A lone histidine, set in a loop, is the only aromatic residue in a site otherwise made largely of prolines, leucines, glutamines and other small or polar side chains. The site belongs to a bacterial Ig domain-containing protein from Pseudomonas, and the binder is a nanobody (VHH). All structures and outcomes described here are computed predictions, and none has been tested by experiment.

Target sequence: MTKENEPTQALPPQIQAPAANTTVPSPVTISGLVPLEGATVTVEDSTGKLGVAVAIGHNWSLTVVMTPGAHHISAYVSFPVVSGSTERKFVVK

Starting nanobody: QVQLVESGGGLVQAGGSLRLSCAASGFTDSENWMYWYRQAPGKEREWVAAIYLSNGKAEYADSVKGRFTISRDNAKNTVYLQMNSLKPEDTAVYYCYVLLYKEYWGQGTQVTVSA

Residues are numbered sequentially along each chain, without an antibody numbering scheme. The histidine is target H58. With target L33, V34 and P35, it meets the nanobody's CDR3 loop. The target segment from Q9 to Q14 lies against CDR1, CDR2 and the framework, while target S85 and T86 face CDR2. Each mutant is made from the running best, initially the starting nanobody, and compared with it.

## Mutant 1: W33Y, L99I

The pair W33Y and L99I is a heavy loser for predicted binding, and no reliable complex emerges. Binder W33, in CDR1, ordinarily rests on target P12 and Q14 and hydrogen-bonds to Q14 and T86. Binder L99, in CDR3, contacts target L33, V34, P35 and H58. Both are reshaped at once, so neither can be blamed alone.

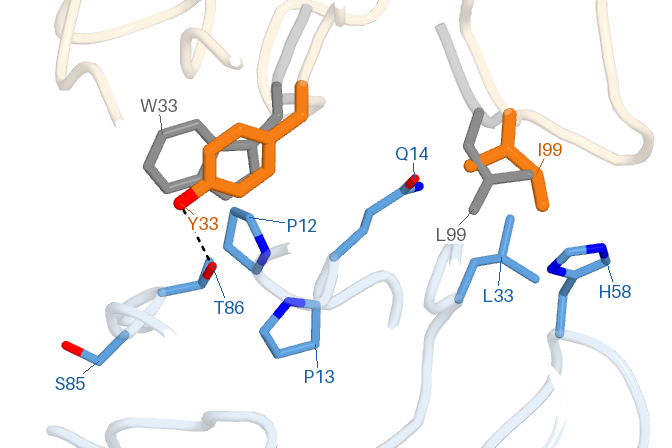
W33Y and L99I near target P12, Q14, T86, L33 and H58, with old side chains gray, new ones orange and target residues blue. Each close-up shows one of several predicted models, with close polar atoms joined by dashes; the text goes by what most predictions agree on, which may be fewer bonds.

## Mutant 2: E31D, L99P, Y101D

After E31D, L99P and Y101D, modelled binding moves sharply downward, and the nanobody cannot be placed with confidence. Binder E31, in CDR1, had touched target A20, and Y101, in CDR3, had grazed target L33. Proline at 99 shortens a well-connected side chain and constrains the backbone, a plausible cause that this mutant does not isolate.

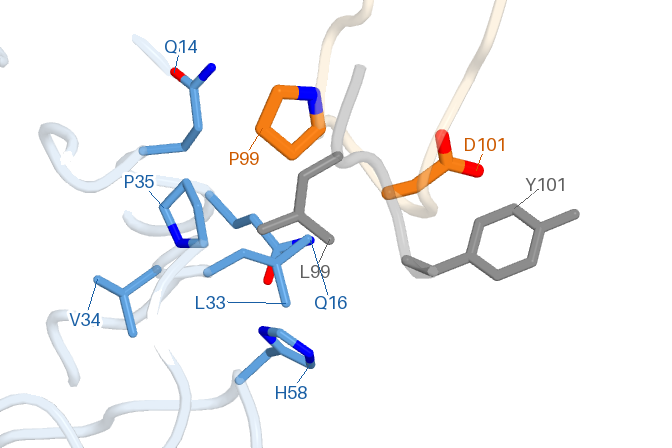
L99P and Y101D beside target Q16, L33, V34, P35 and H58.

## Mutant 3: E59L

Variant E59L shows a predicted loss in affinity. The leucine, in CDR2, keeps the glutamate's contact with target P12 and adds G84, but framework residues Y60 and D62 lose their backbone hydrogen bonds to target Q9. The extra nonpolar contact apparently fails to repay that loss.

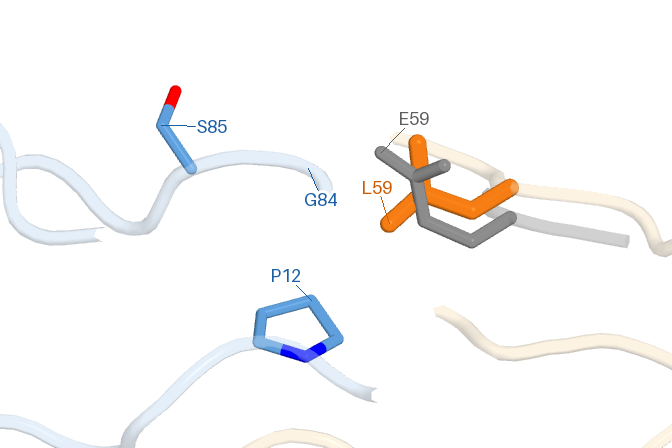
E59L beside target P12, G84 and S85.

## Mutant 4: E31V, W33V, Y52N

Together, E31V, W33V and Y52N probably lower affinity greatly, according to the model, which finds no dependable arrangement. Binder W33 and Y52, the latter in CDR2, both met target T86. Removing two rings there may strip away too much surface, although the change opposite target A20 could also contribute.

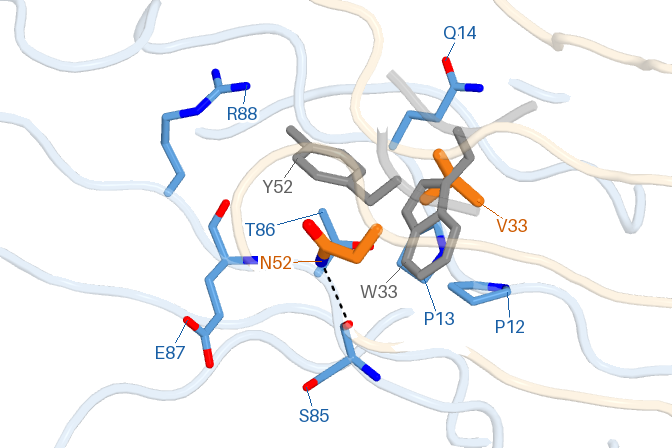
W33V and Y52N near target P12, Q14, T86 and R88.

## Mutant 5: Y35E, Y52S, L99M

The combination of Y35E, Y52S and L99M is predicted to be far looser than the running best, with its placement uncertain. Binder Y35, in CDR1, had lain against target L11 and P35 and hydrogen-bonded to Q14. A carboxylate probably suits those nonpolar neighbours poorly, but the contacts of binder Y52 and L99 are disturbed too.

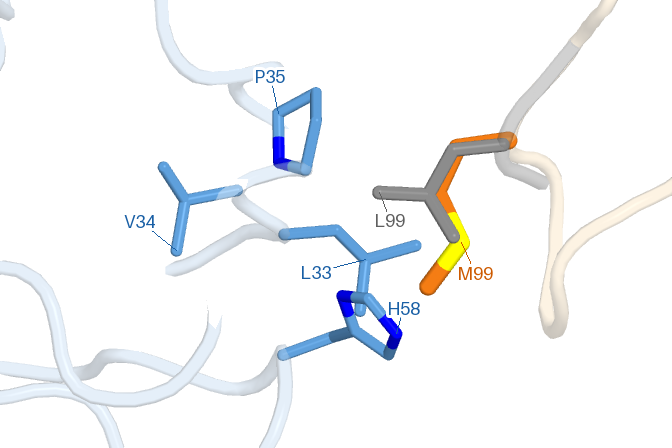
L99M, laid onto the earlier design's pose, with target L33, V34, P35 and H58.

## Mutant 6: E103K

E103K alone is a clear and large loser for predicted binding, leaving no credible complex. The original glutamate, in CDR3, lies against target H58. Reversing its charge may spoil a favourable environment for the histidine, though without a new structure this remains an inference.

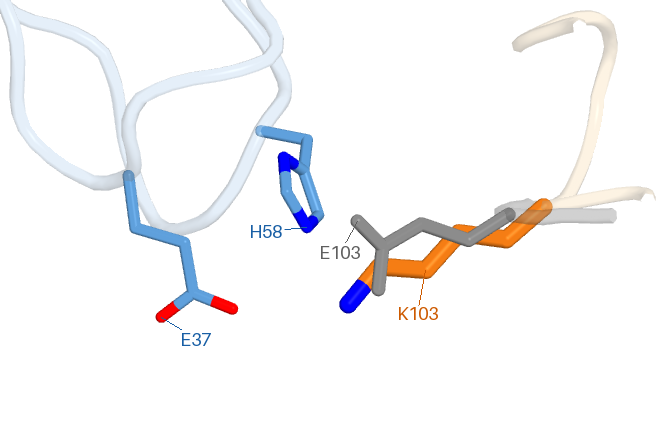
E103K near target H58 and E37.

## Mutant 7: N32K, W33G, E103T

With N32K, W33G and E103T, computed binding falls steeply and the docking is unresolved. Binder N32 and W33 had both touched target Q14, and E103 had touched target H58. Glycine removes the indole entirely, a likely cost that cannot be separated from the other two changes.

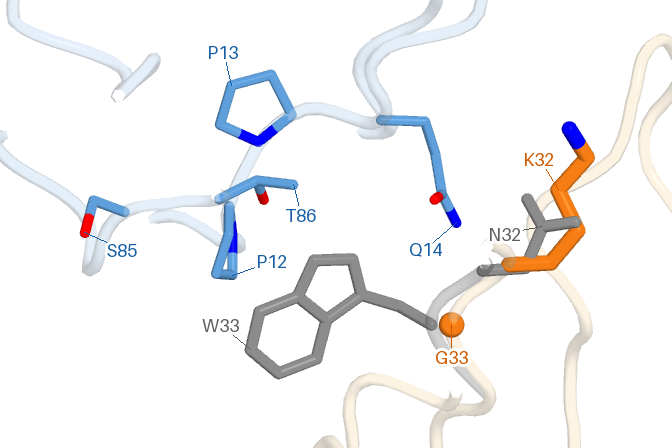
W33G and N32K, laid onto the earlier design's pose, near target P12, Q14 and T86.

## Mutant 8: L99A

Variant L99A suffers a large predicted loss in affinity and has no trustworthy pose. A methyl group presumably cannot span target L33, V34, P35 and H58 as leucine does. This single substitution suggests that the patch needs substantial nonpolar bulk.

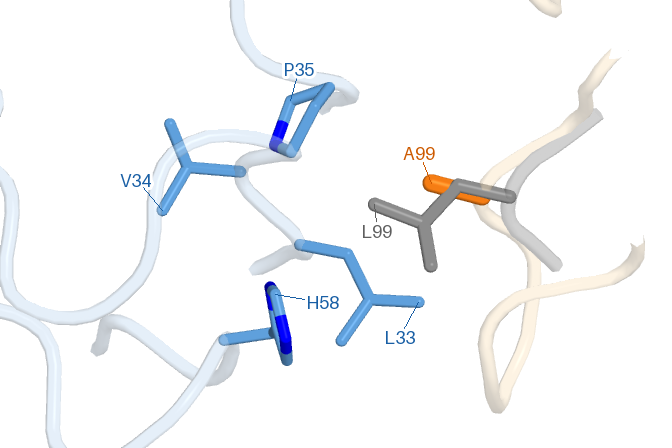
L99A facing target L33, V34, P35 and H58.

## Mutant 9: Y35S, L100R, Y101Q

In the model, Y35S, L100R and Y101Q together probably boost affinity, and all three are carried forward. Binder S35 keeps only target L11, giving up P35 and the hydrogen bond to Q14. In CDR3, R100 loses the leucine's backbone bond to target Q16, and both it and Q101 merely brush the target.

Elsewhere, binder W33 and Y97 gain target L11 and W47 gains A10, while W33 leaves target Q14 and Y37 leaves L11. Removing the bulky tyrosine at 35 may let the surface resettle around L11, but no one substitution can take the credit.

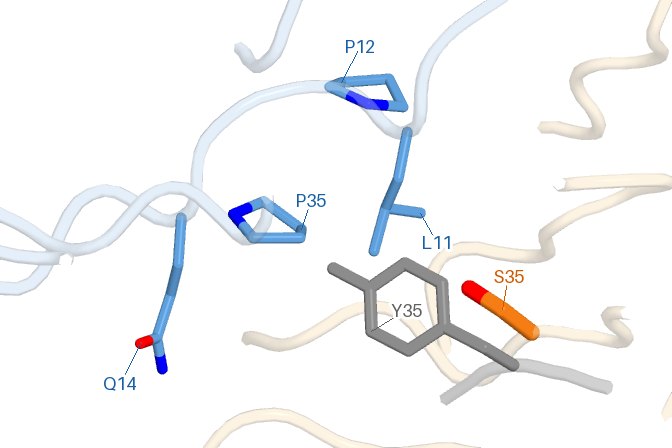
Y35S among target L11, P12, Q14 and P35.

## Mutant 10: S35V

S35V is predicted to be tighter than the running best and replaces it. Like serine, valine touches target L11, but it offers methyl groups in place of a hydroxyl, probably a better match for leucine. Binder Y37 regains target L11, E31 trades A20 for a salt bridge with target R88, and W33 trades L11 for a hydrogen bond to the P13 backbone. Binder N32 leaves target Q14.

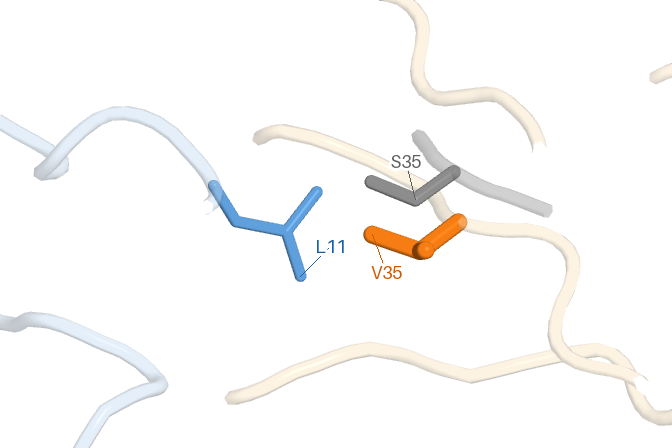
S35V beside target L11.

## Mutant 11: K57R, E103N

K57R with E103N is a loser for predicted binding. Binder K57, in CDR2, hydrogen-bonds to both the backbone and side chain of target S85, whereas arginine keeps only the backbone bond. Binder N103 gains a hydrogen bond to target H58, but W33 loses its bond to T86, and Y37 and Y97 lose target L11 and P35, respectively. These scattered losses seem to outweigh the new bond.

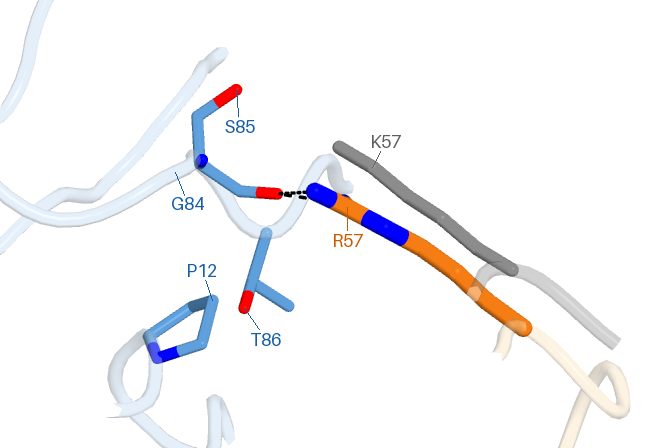
K57R near target P12, G84, S85 and T86.

## Mutant 12: L99I, K102R

After L99I and K102R, modelled binding moves upward, and this mutant becomes the running best. Isoleucine keeps target L33, P35 and H58 but releases V34. In CDR3, R102 skims target L33, where lysine had no stable contact. Binder E31 returns from target R88 to A20, and W33 loses its bond to P13.

The contacts do not readily explain the gain. Isoleucine is tolerated here, however, which casts suspicion on W33Y in the first mutant, albeit in a different background.

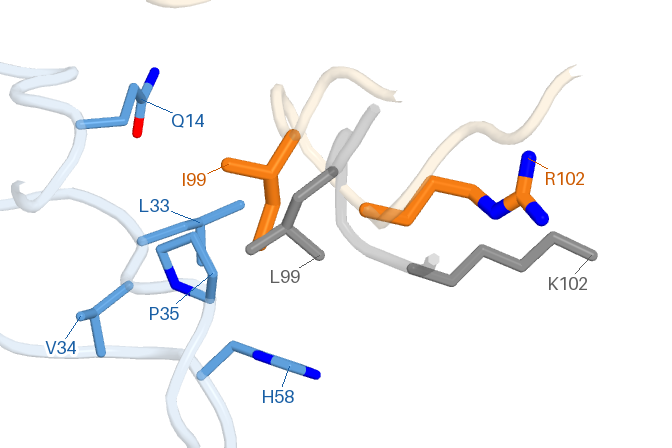
L99I and K102R near target L33, V34, P35 and H58.

## Mutant 13: Y52W, I99V

The variant carrying Y52W and I99V shows a large loss in computed affinity. Tryptophan still meets target T86, but valine abandons P35 and H58, touching Q14, Q16 and L33 instead. Despite new contacts elsewhere, binder Y37 loses target L11, and W47 and K57 lose their bonds to the backbones of target Q9 and S85. Either a larger ring or a shorter aliphatic side chain could drive this shift.

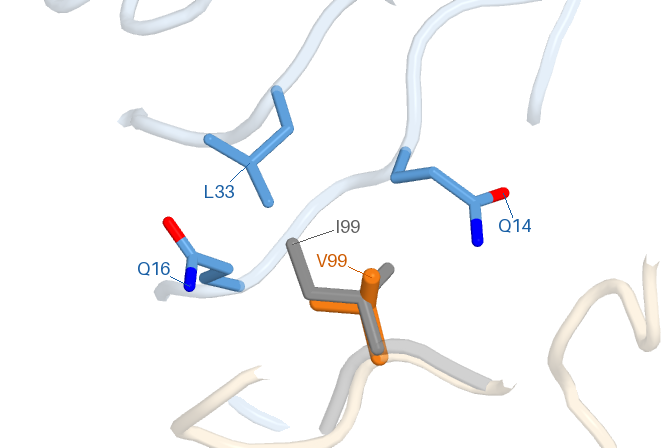
I99V, with the old binder laid onto the new pose, near target Q14, Q16 and L33.

## Mutant 14: Y97F, I99R

Y97F and I99R probably lower affinity severely, and the model settles on no convincing complex. Both original CDR3 residues lean on target P35. Arginine brings a charge to a largely nonpolar patch, which seems the likelier problem, though the lost tyrosine hydroxyl may also matter.

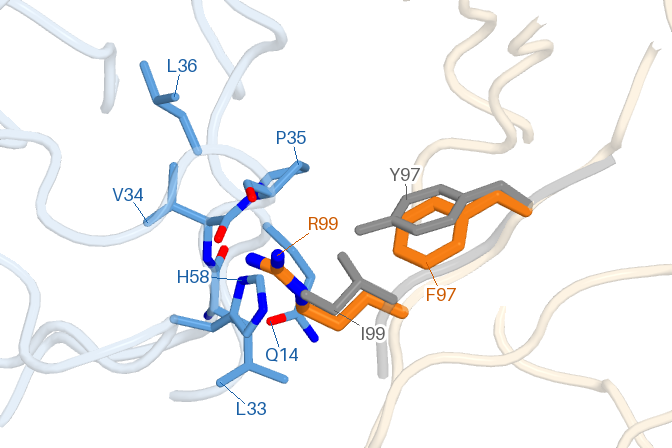
I99R and Y97F, laid onto the earlier design's pose, near target L33, P35 and H58.

## Mutant 15: R102L

R102L is expected to be far looser than the running best. The arginine only skimmed target L33, the leucine makes no lasting contact, and binder I99 loses target P35. Such small changes hardly explain so large a drop, and position 102 may act indirectly by shaping CDR3.

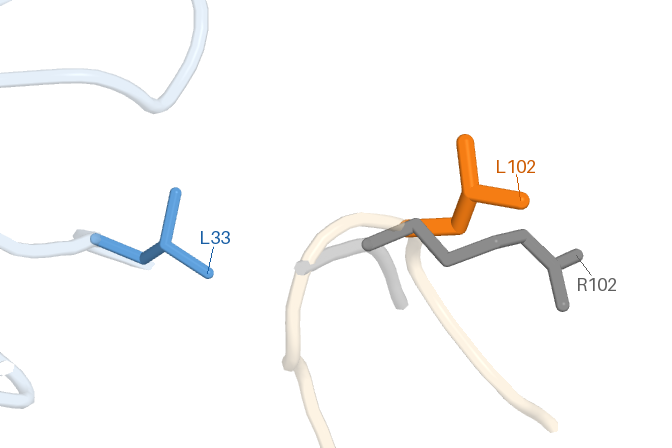
R102L near target L33.

## Mutant 16: Y52R

Y52R ranks as a severe loser for predicted binding. The arginine gives up the ring's contact with target T86 and hydrogen-bonds to the backbone of E87, but it lies close to target R88. Lost packing and repulsion between like charges probably outweigh that bond.

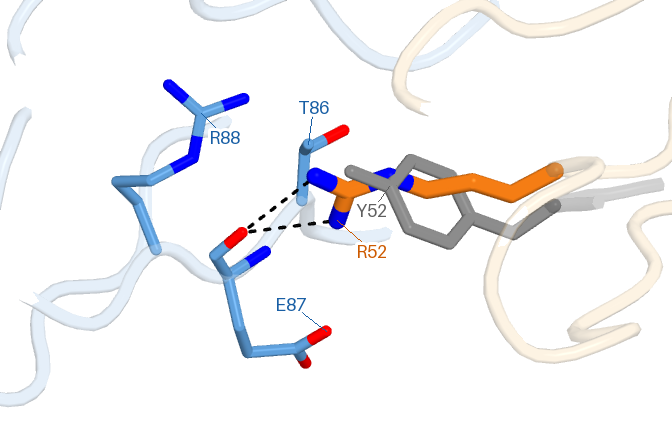
Y52R beside target T86, E87 and R88.

## Mutant 17: Y52F, Y97H, Q101E

Following Y52F, Y97H and Q101E, predicted binding drops a long way. Binder F52 only grazes target T86, H97 loses P35, and E101 keeps just a faint contact with Q16. Binder W33 and I99 gain target Q14, while Y37 loses L11 and W47 and K57 lose bonds to Q9 and S85. The interface appears to slip much as it does in mutant 13.

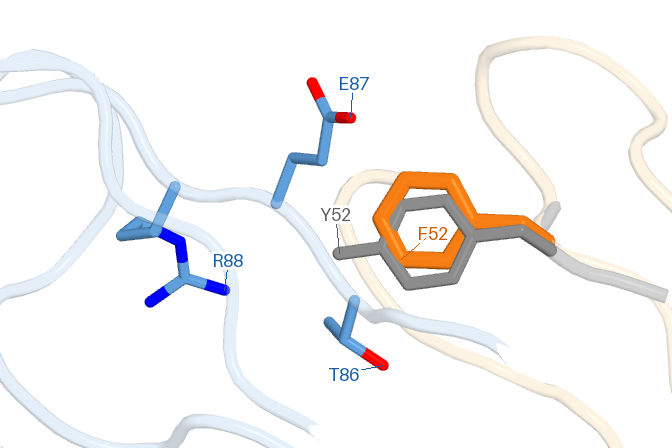
Y52F, from the triple mutant, near target T86, E87 and R88.

## Mutant 18: Y52F

Variant Y52F on its own shows essentially no change in predicted affinity, and the running best keeps its tyrosine. Phenylalanine preserves the contact with target T86, although binder K57 loses its bond to the S85 side chain. The hydroxyl thus seems dispensable, which points to Y97H, Q101E or the combination as the cause of the preceding loss.

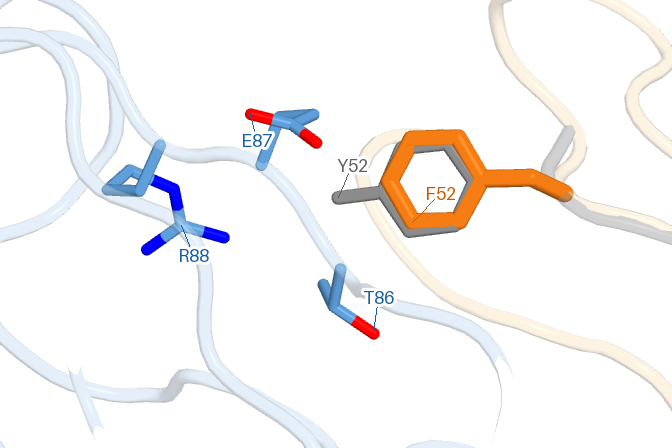
Y52F alone, beside target T86, E87 and R88.

## Mutant 19: K57G, I99E, R100H

By the model's account, K57G, I99E and R100H probably reduce affinity drastically, and the binding geometry is undetermined. Glycine removes the side chain that bonded to target S85, glutamate puts a charge where isoleucine met target L33 and P35, and histidine replaces a peripheral arginine. The first two look costly, but their shares are unknown.

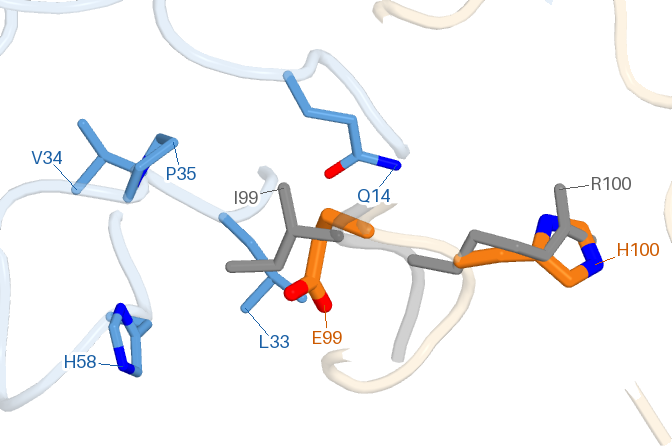
I99E and R100H, laid onto the earlier design's pose, near target Q14, L33, P35 and H58.

## What the target asks of a binder

The best design overall is mutant 12, which carries Y35V, L99I, L100R, Y101Q and K102R. It is predicted to bind far better than the starting nanobody, with a confidently modelled interface.

Final sequence: QVQLVESGGGLVQAGGSLRLSCAASGFTDSENWMVWYRQAPGKEREWVAAIYLSNGKAEYADSVKGRFTISRDNAKNTVYLQMNSLKPEDTAVYYCYVIRQREYWGQGTQVTVSA

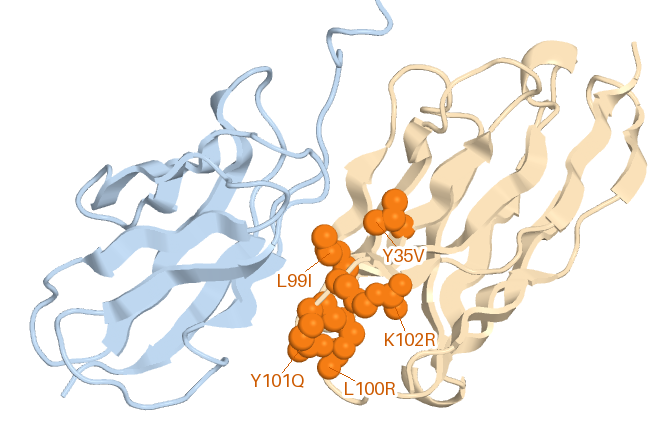
The final complex, with the target pale blue, the binder pale orange and side chains that differ from the start as orange spheres.

The predictions favor nonpolar cover for two patches of the target. Target L11 suits a compact hydrophobic residue such as valine at binder position 35, supported by framework Y37 and W47. Target L33, P35 and H58 suit isoleucine or leucine at binder position 99, with Y97 on P35 and E103 against H58.

Around target P12, S85 and T86, they favor keeping binder W33, K57 and E59, with tyrosine or phenylalanine at 52. Every mutant lacking W33 fares badly, though each carries other substitutions. Arginine at binder position 102 is preferred to leucine despite its slight contact.

The predictions argue against a positive charge at binder positions 52 or 103, against alanine at 99 and, less directly, against a charge at 99. An added hydrogen bond or contact is unlikely to help if it disturbs the hold on target Q9, L11, P35 or T86.